Tuning a nanobody against the MAT alpha 2 homeobox protein

The target, MAT homeobox alpha 2 from the yeast Suhomyces: MTNLLEFLNYTESNLKISSEKAKTYPNIDWEEIRLQIEGVFENLENYLFNKVLLDEEENQTLQQILSLVALIKYVCEERLHQIQAYKVSVDEFNFDFKNPKGNRFSNEQVQIMAEWYNVNIEHPYLNTSSMEDLRIRTGLTRVQVRDWMSYKRRKQKSKFISNELESYFTNN

The starting nanobody (VHH): EVQLVESGGGLVQAGGSLRLSCVASGIPLDKLLPAWYRQPPGNERDWVATILFGRTKYADSVKGRFTVSRDNAKNTLYLQMNSLEPEDTATYYCWDRLYNIWGQGTLVTVSS

Here is the predicted structure of the unmutated complex.
Amino acid sequence: MTNLLEFLNYTESNLKISSEKAKTYPNIDWEEIRLQIEGVFENLENYLFNKVLLDEEENQTLQQILSLVALIKYVCEERLHQIQAYKVSVDEFNFDFKNPKGNRFSNEQVQIMAEWYNVNIEHPYLNTSSMEDLRIRTGLTRVQVRDWMSYKRRKQKSKFISNELESYFTNN
Amino acid sequence: EVQLVESGGGLVQAGGSLRLSCVASGIPLDKLLPAWYRQPPGNERDWVATILFGRTKYADSVKGRFTVSRDNAKNTLYLQMNSLEPEDTATYYCWDRLYNIWGQGTLVTVSS
């Protein structure tokens, strides 16, 4: 790193990319984002540890960097809230399977889908043939079978974020 | 007209504790990059502690004894100083890097 302005410009560019990934990518690597942000702060402290005055351009770029970090944390918090809200909605959907309109799945229906999922654990995605097989065997609609599989996959994926990493984005 | 005002200094016996405050006015504290410095009598100002978005860093001489924190609702930066030694005697300053603004300082005297 040859000078402070080059470091700041490089950092700003990388954080812009990360902010777009946080907004748009379906699978967020939370640890990667945390490590990037902590790396930015560590490098900033190393450059700014002593009494180094910033010229106007360096100050403006640093302000942009701080704004981008805040934006990334905000977007990550919103994505985590969406994930938690979806979990609540799915749990309420499962809780309401026996509502007056009669959509609670039987133990047999759940067992049939769970057995398929476990057999296909390495790639648990329905194709035309497996969808029709499960639909016929369960008596459920295609939408119901698809949604159950998507829910099951999401439950497994959501176990990948640690409590410490989750709190990093929600308690700041 | 951003201002920083330190308070909480005083005379304390070795081994004692003090908590310094730095109140920011004119701008929210979360838009500043604040740090604590100190100037021992007859010496240059030395860096003490920095807090940046919840991350803290300390000079080796104060690690484990001093804690920096902030309260954005009160627009105040704090320095909790424990296990004070006579070598900690100094005027303590709050400084903001973005605006290069210093407070007036608060004197801490640690007696043997």

The site is mostly helical. One stretch of the target presents F41, L44 and E45, another presents N59, L62, Q63, L66 and K73, and a loop between them carries L48, F49, V52 and L54. Y168 joins in from near the end of the chain. Residues are numbered sequentially along each chain, with no antibody scheme.

Every structure and outcome here comes from computation, and none has been measured. In each trial a script makes one mutation in the incumbent, the best design so far. The first incumbent is the starting nanobody, which the prediction cannot place reliably on the target.

Trial 1 is R55F, which swaps a flexible, positive side chain in the binder's CDR2 for an aromatic ring. Without a settled pose, R55 has no known partners. Compared with the incumbent, the predicted result is worse. The variant has no reliable pose either, so contacts cannot explain the drop, and R55 stays.

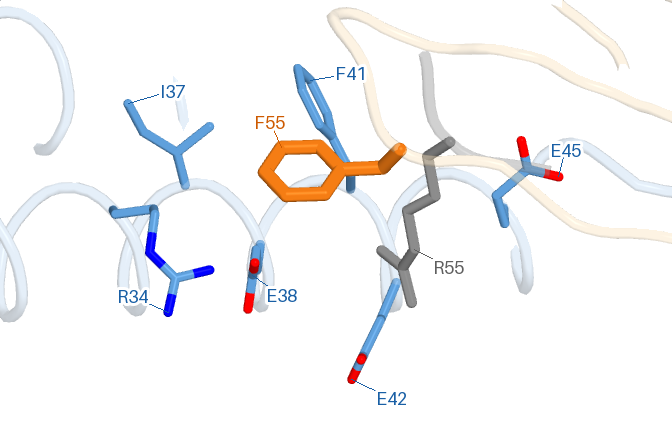
R55F near target residues F41, E42 and E45, with the old side chain in gray, the new one in orange and the target's residues in blue. Only one of the repeated predictions is pictured each time, with dashes for its possible hydrogen bonds; some don't hold up in repeat predictions, and the text doesn't count them.

Trial 2, R97A, cuts a CDR3 arginine, also without known partners, down to a methyl group. Against the incumbent, R97A likely loses on binding. Alanine gives up both reach and hydrogen bond donors, but with neither design placed, it is unclear which matters.

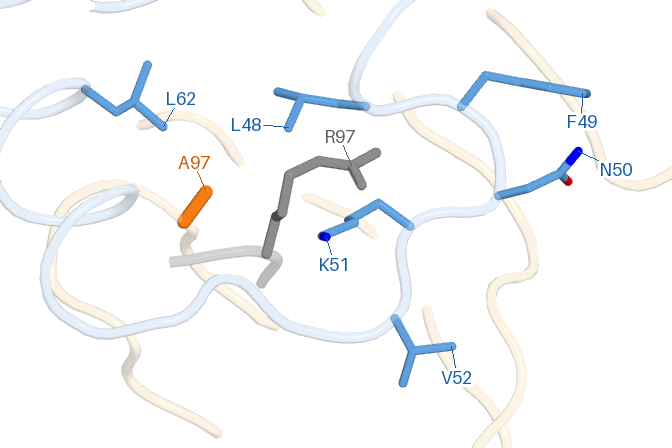
R97A beside target residues L48, F49 and V52.

Trial 3, Y99D, puts a small acid in place of a CDR3 tyrosine whose contacts are likewise unknown. The Y99D variant is predicted to be a weaker binder than the incumbent. Again no firm pose emerges to show why, and the tyrosine remains.

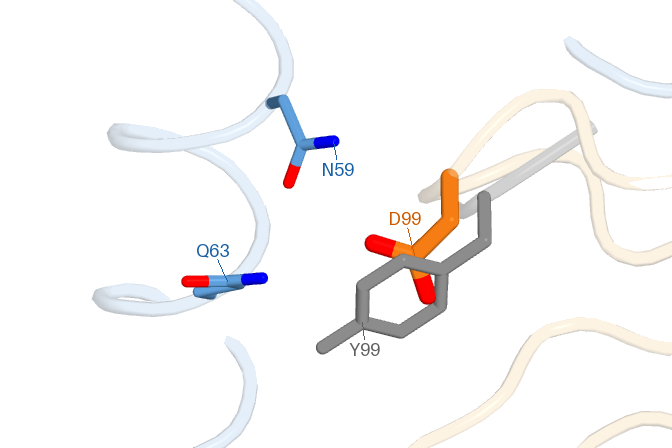
Y99D with target residues N59 and Q63.

Trial 4 returns to CDR2 with F53I, exchanging a ring of uncertain placement for a branched hydrophobic side chain. Should this mutation be made, recognition of the target is expected to deteriorate. The pose is still unresolved and offers no explanation.

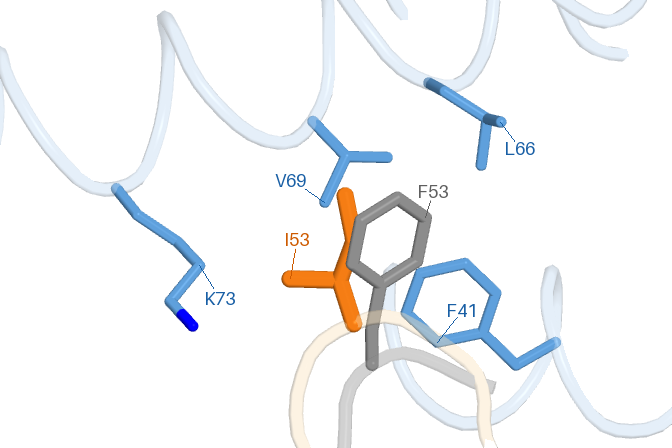
F53I near target residues F41, L66 and K73.

Trial 5, G54R, adds a long, positive side chain next door, where the binder has a glycine with no assignable contacts. Set beside the incumbent, it is predicted to be better. A credible pose appears, in which the backbone of R54 hydrogen bonds to the target's E45. That bond does not use the new side chain, so the gain may come from a less floppy CDR2, or from extra positive charge near an acidic patch. G54R is carried forward.

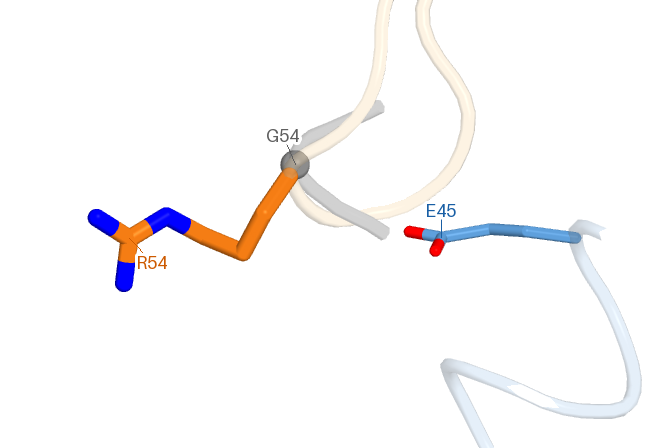
G54R and the target's E45, with the earlier binder laid onto the variant's pose.

Trial 6 is L52Q. In the incumbent, this CDR2 leucine rests against the target's E45, L48 and F49. Here the variant likely loses on binding, and by a wide margin. With glutamine the pose is no longer dependable. A polar amide is probably a poor substitute against so much hydrocarbon.

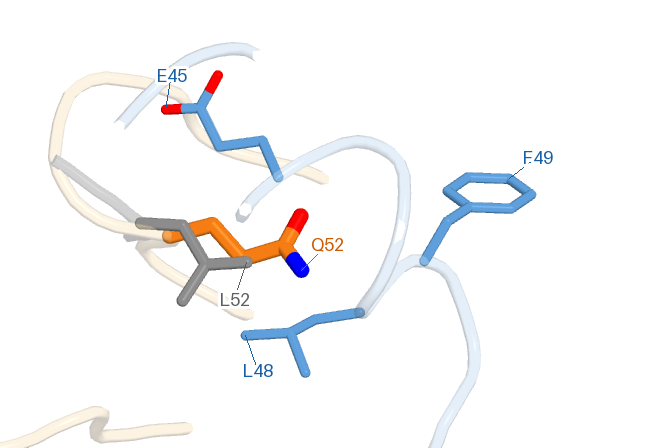
L52Q among target residues E45, L48 and F49.

Trial 7, L32I, moves the branch point of a CDR1 leucine that only grazes the target's L66. The L32I variant is modelled as a weaker binder than the incumbent. I32 keeps no consistent contact with the target. So faint a touch hardly explains the result, and branching closer to the backbone may instead disturb the loop's shape.

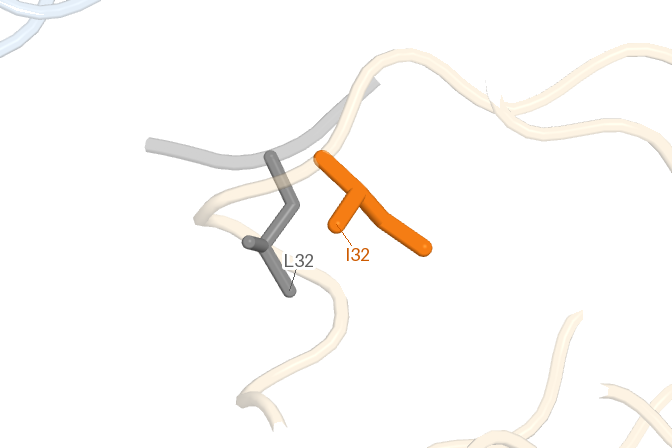
L32I, with no target residue close enough to be drawn.

Trial 8 is R55Y. The binder's R55 now lies against the target's E45 and F49, forms a salt bridge and a backbone hydrogen bond with E45, and hydrogen bonds to N46. With tyrosine in its place, predicted recognition deteriorates sharply. The variant cannot be placed with confidence. Lost charge could contribute, but both this and R55F also put a broad, rigid ring where a flexible chain was, which may be the real difficulty.

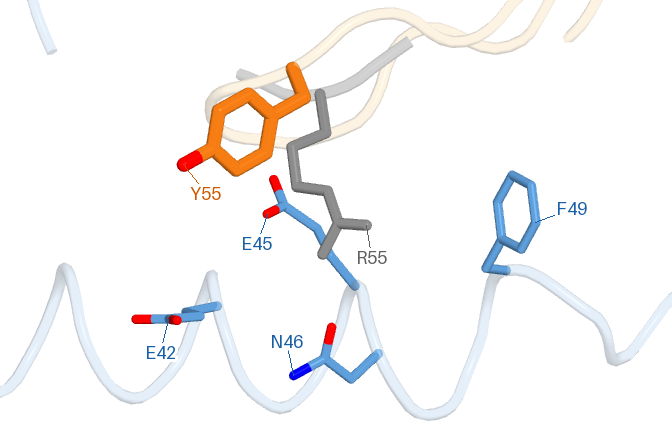
R55Y with target residues E42, E45, N46 and F49.

Trial 9, L98E, targets a CDR3 leucine that packs against the target's L62 and Q63 while its backbone hydrogen bonds to N59. Relative to the incumbent, the prediction is far worse, and the pose dissolves. Glutamate could in principle make the same backbone bond, so the likely problem is pressing a charge against L62 with nothing to balance it.

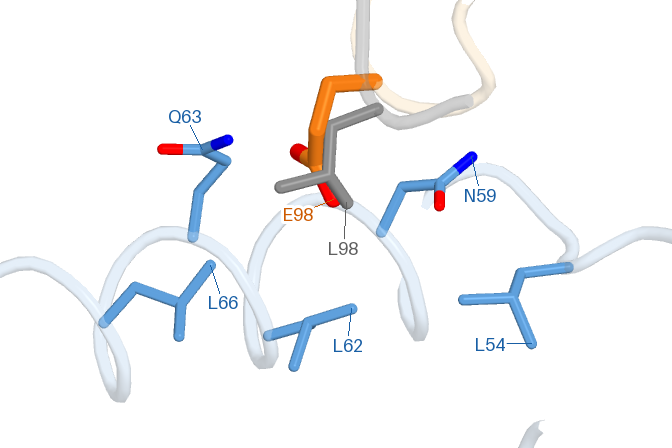
L98E near target residues N59, L62 and Q63.

Trial 10, L33A, shortens a CDR1 leucine that sits on the target's L62 and L66. Against the incumbent, L33A likely loses heavily on binding. No trustworthy pose survives. Alanine is nonpolar too, which suggests that this position needs enough length to reach the target's leucines and cover them.

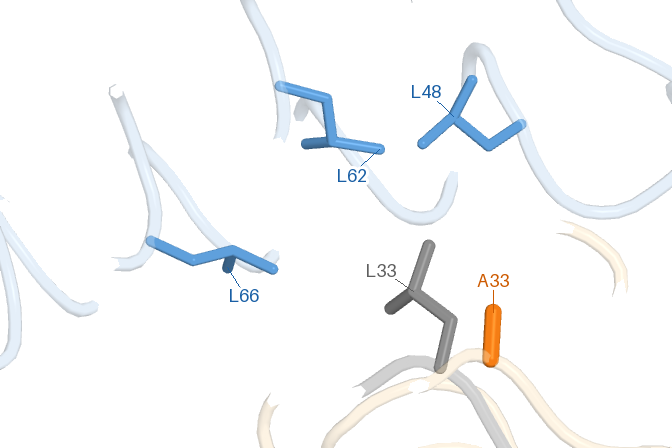
L33A with target residues L48, L62 and L66.

Trial 11 is F53D. In CDR2, the phenylalanine packs against the target's F41, L44, E45 and L66, and the mutation replaces it with a short acid. The F53D variant is predicted to be a stronger binder than the incumbent.

D53 still touches F41 and forms a salt bridge with the target's K73, and the whole pose shifts. The binder's L52 leaves L48 and settles on F41 and L44, taking over some of the surface the ring covered. The shift has costs: R54 and R55 lose their backbone hydrogen bonds to E45, and R54 ends up near the like charge of K73. The new charge pair and the repacked leucine apparently outweigh these. Isoleucine at 53 could offer no such pair, which fits its different result. F53D joins G54R in the incumbent.

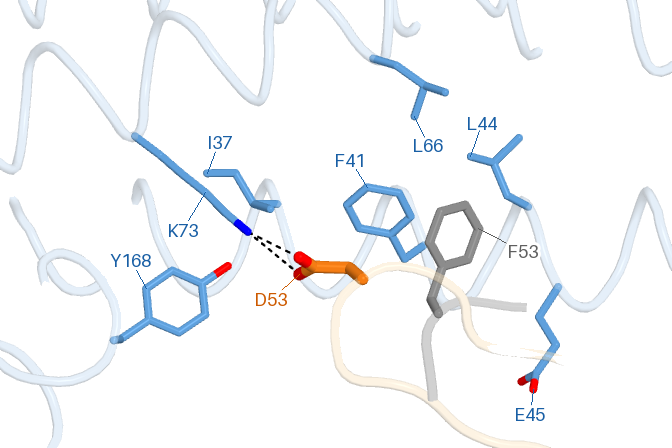
F53D among target residues F41, L44, E45, L66 and K73.

Trial 12 is R55L. In the shifted pose, the binder's R55 packs against the target's F41 and E42 and keeps its salt bridge to E45. Should leucine replace it, recognition is expected to continue about unaltered. L55 lies against E42 and E45. Elsewhere, D53 gains a hydrogen bond to the target's Y168, while the binder's K57 loses contact with F49 and R97 loses its bond to the backbone of V52. The salt bridge therefore looks dispensable in this pose. Leucine seems to fit where rings did not, although those were tried on earlier designs. The tie leaves R55 in place.

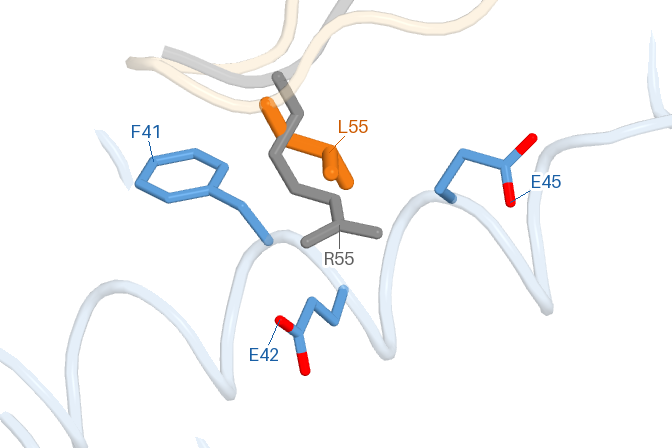
R55L beside target residues F41, E42 and E45.

Trial 13 is R97W. This CDR3 arginine hydrogen bonds to the backbone of the target's L48 and V52 and packs against L48 and L54. Versus the incumbent, the computed outcome is far worse, with no dependable pose. Arginine can thread along hydrophobic residues and offer several donors to backbone carbonyls at its tip. Neither tryptophan nor the earlier alanine can do both, which plausibly accounts for the two losses.

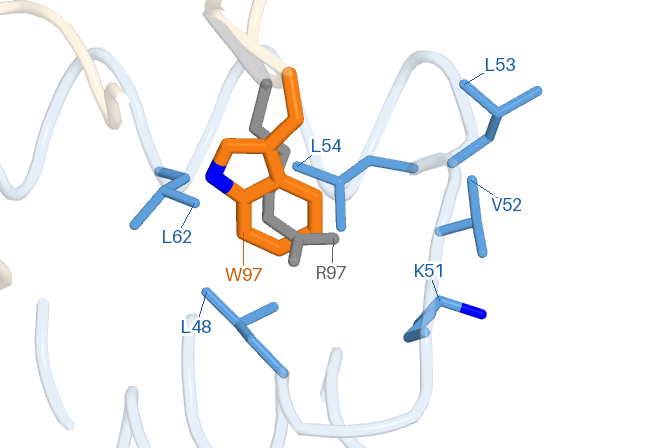
R97W near target residues L48, V52 and L54, with the variant laid onto the earlier design's pose.

Trial 14, L98Y, revisits the CDR3 leucine, which still contacts the target's L62 and Q63 and bonds through its backbone to N59. Against the incumbent, L98Y likely loses on binding by a long way. Once more the binder cannot be placed reliably. Taken with L98E, this suggests a snug, nonpolar spot that accepts neither a charge nor a large ring.

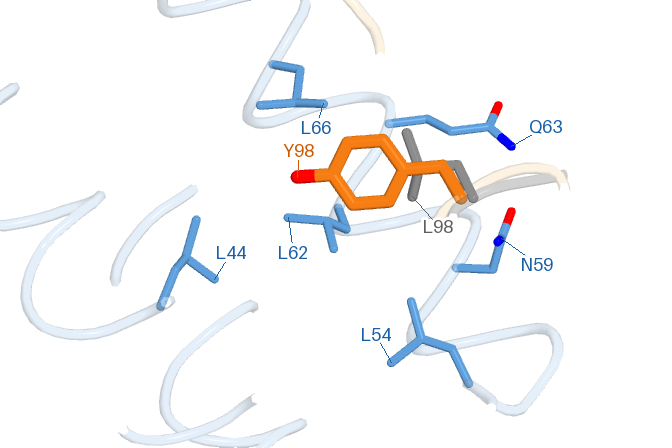
L98Y with target residues N59, L62, Q63 and L66.

Trial 15, K31L, changes a CDR1 lysine that only brushes the target's L66, S67 and A70. The K31L variant is predicted to bind more strongly than the incumbent. L31 packs properly against L66, and the binder's R54 no longer sits close to the target's K73. Better hydrophobic cover and less charge repulsion may both contribute, and this trial cannot separate them. K31L is kept.

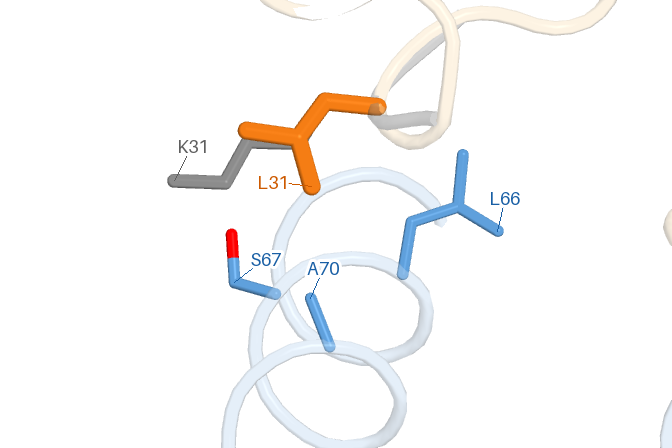
K31L beside target residues L66, S67 and A70.

The best design overall is K31L/F53D/G54R. It is predicted to bind far better than the starting nanobody, with moderate confidence in the modelled interface.

Its sequence: EVQLVESGGGLVQAGGSLRLSCVASGIPLDLLLPAWYRQPPGNERDWVATILDRRTKYADSVKGRFTVSRDNAKNTLYLQMNSLEPEDTATYYCWDRLYNIWGQGTLVTVSS

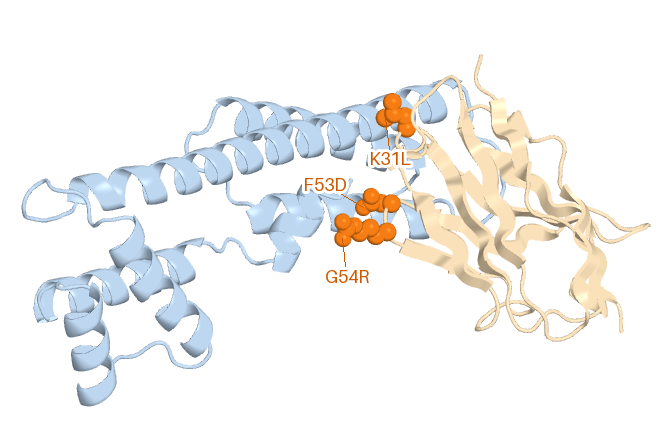
The whole final complex, with the target in pale blue, the binder in pale orange and the side chains that differ from the start as orange spheres.

The predictions favor a binder that covers this target's hydrophobic surface with leucine-sized side chains. The binder's L31 and L33 cover the target's L66, L33 and L98 cover L62, and L52 lies on F41, L44 and E45. Around that core, they favor well-placed polar groups: an acid at 53 to meet the target's K73, and an arginine at 97 to reach the backbone of L48 and V52. The binder's R54 ends up packing on the target's Y168 and hydrogen bonding to its backbone. Y99, which rests on Q63, and L32 are best left as they are on this limited evidence, while position 55 takes arginine or leucine about equally well.

The changes to avoid, by the same predictions, are a polar or charged side chain at 52 or 98, a shortened one at 33 or 97, and aromatic rings at 55, 97 or 98.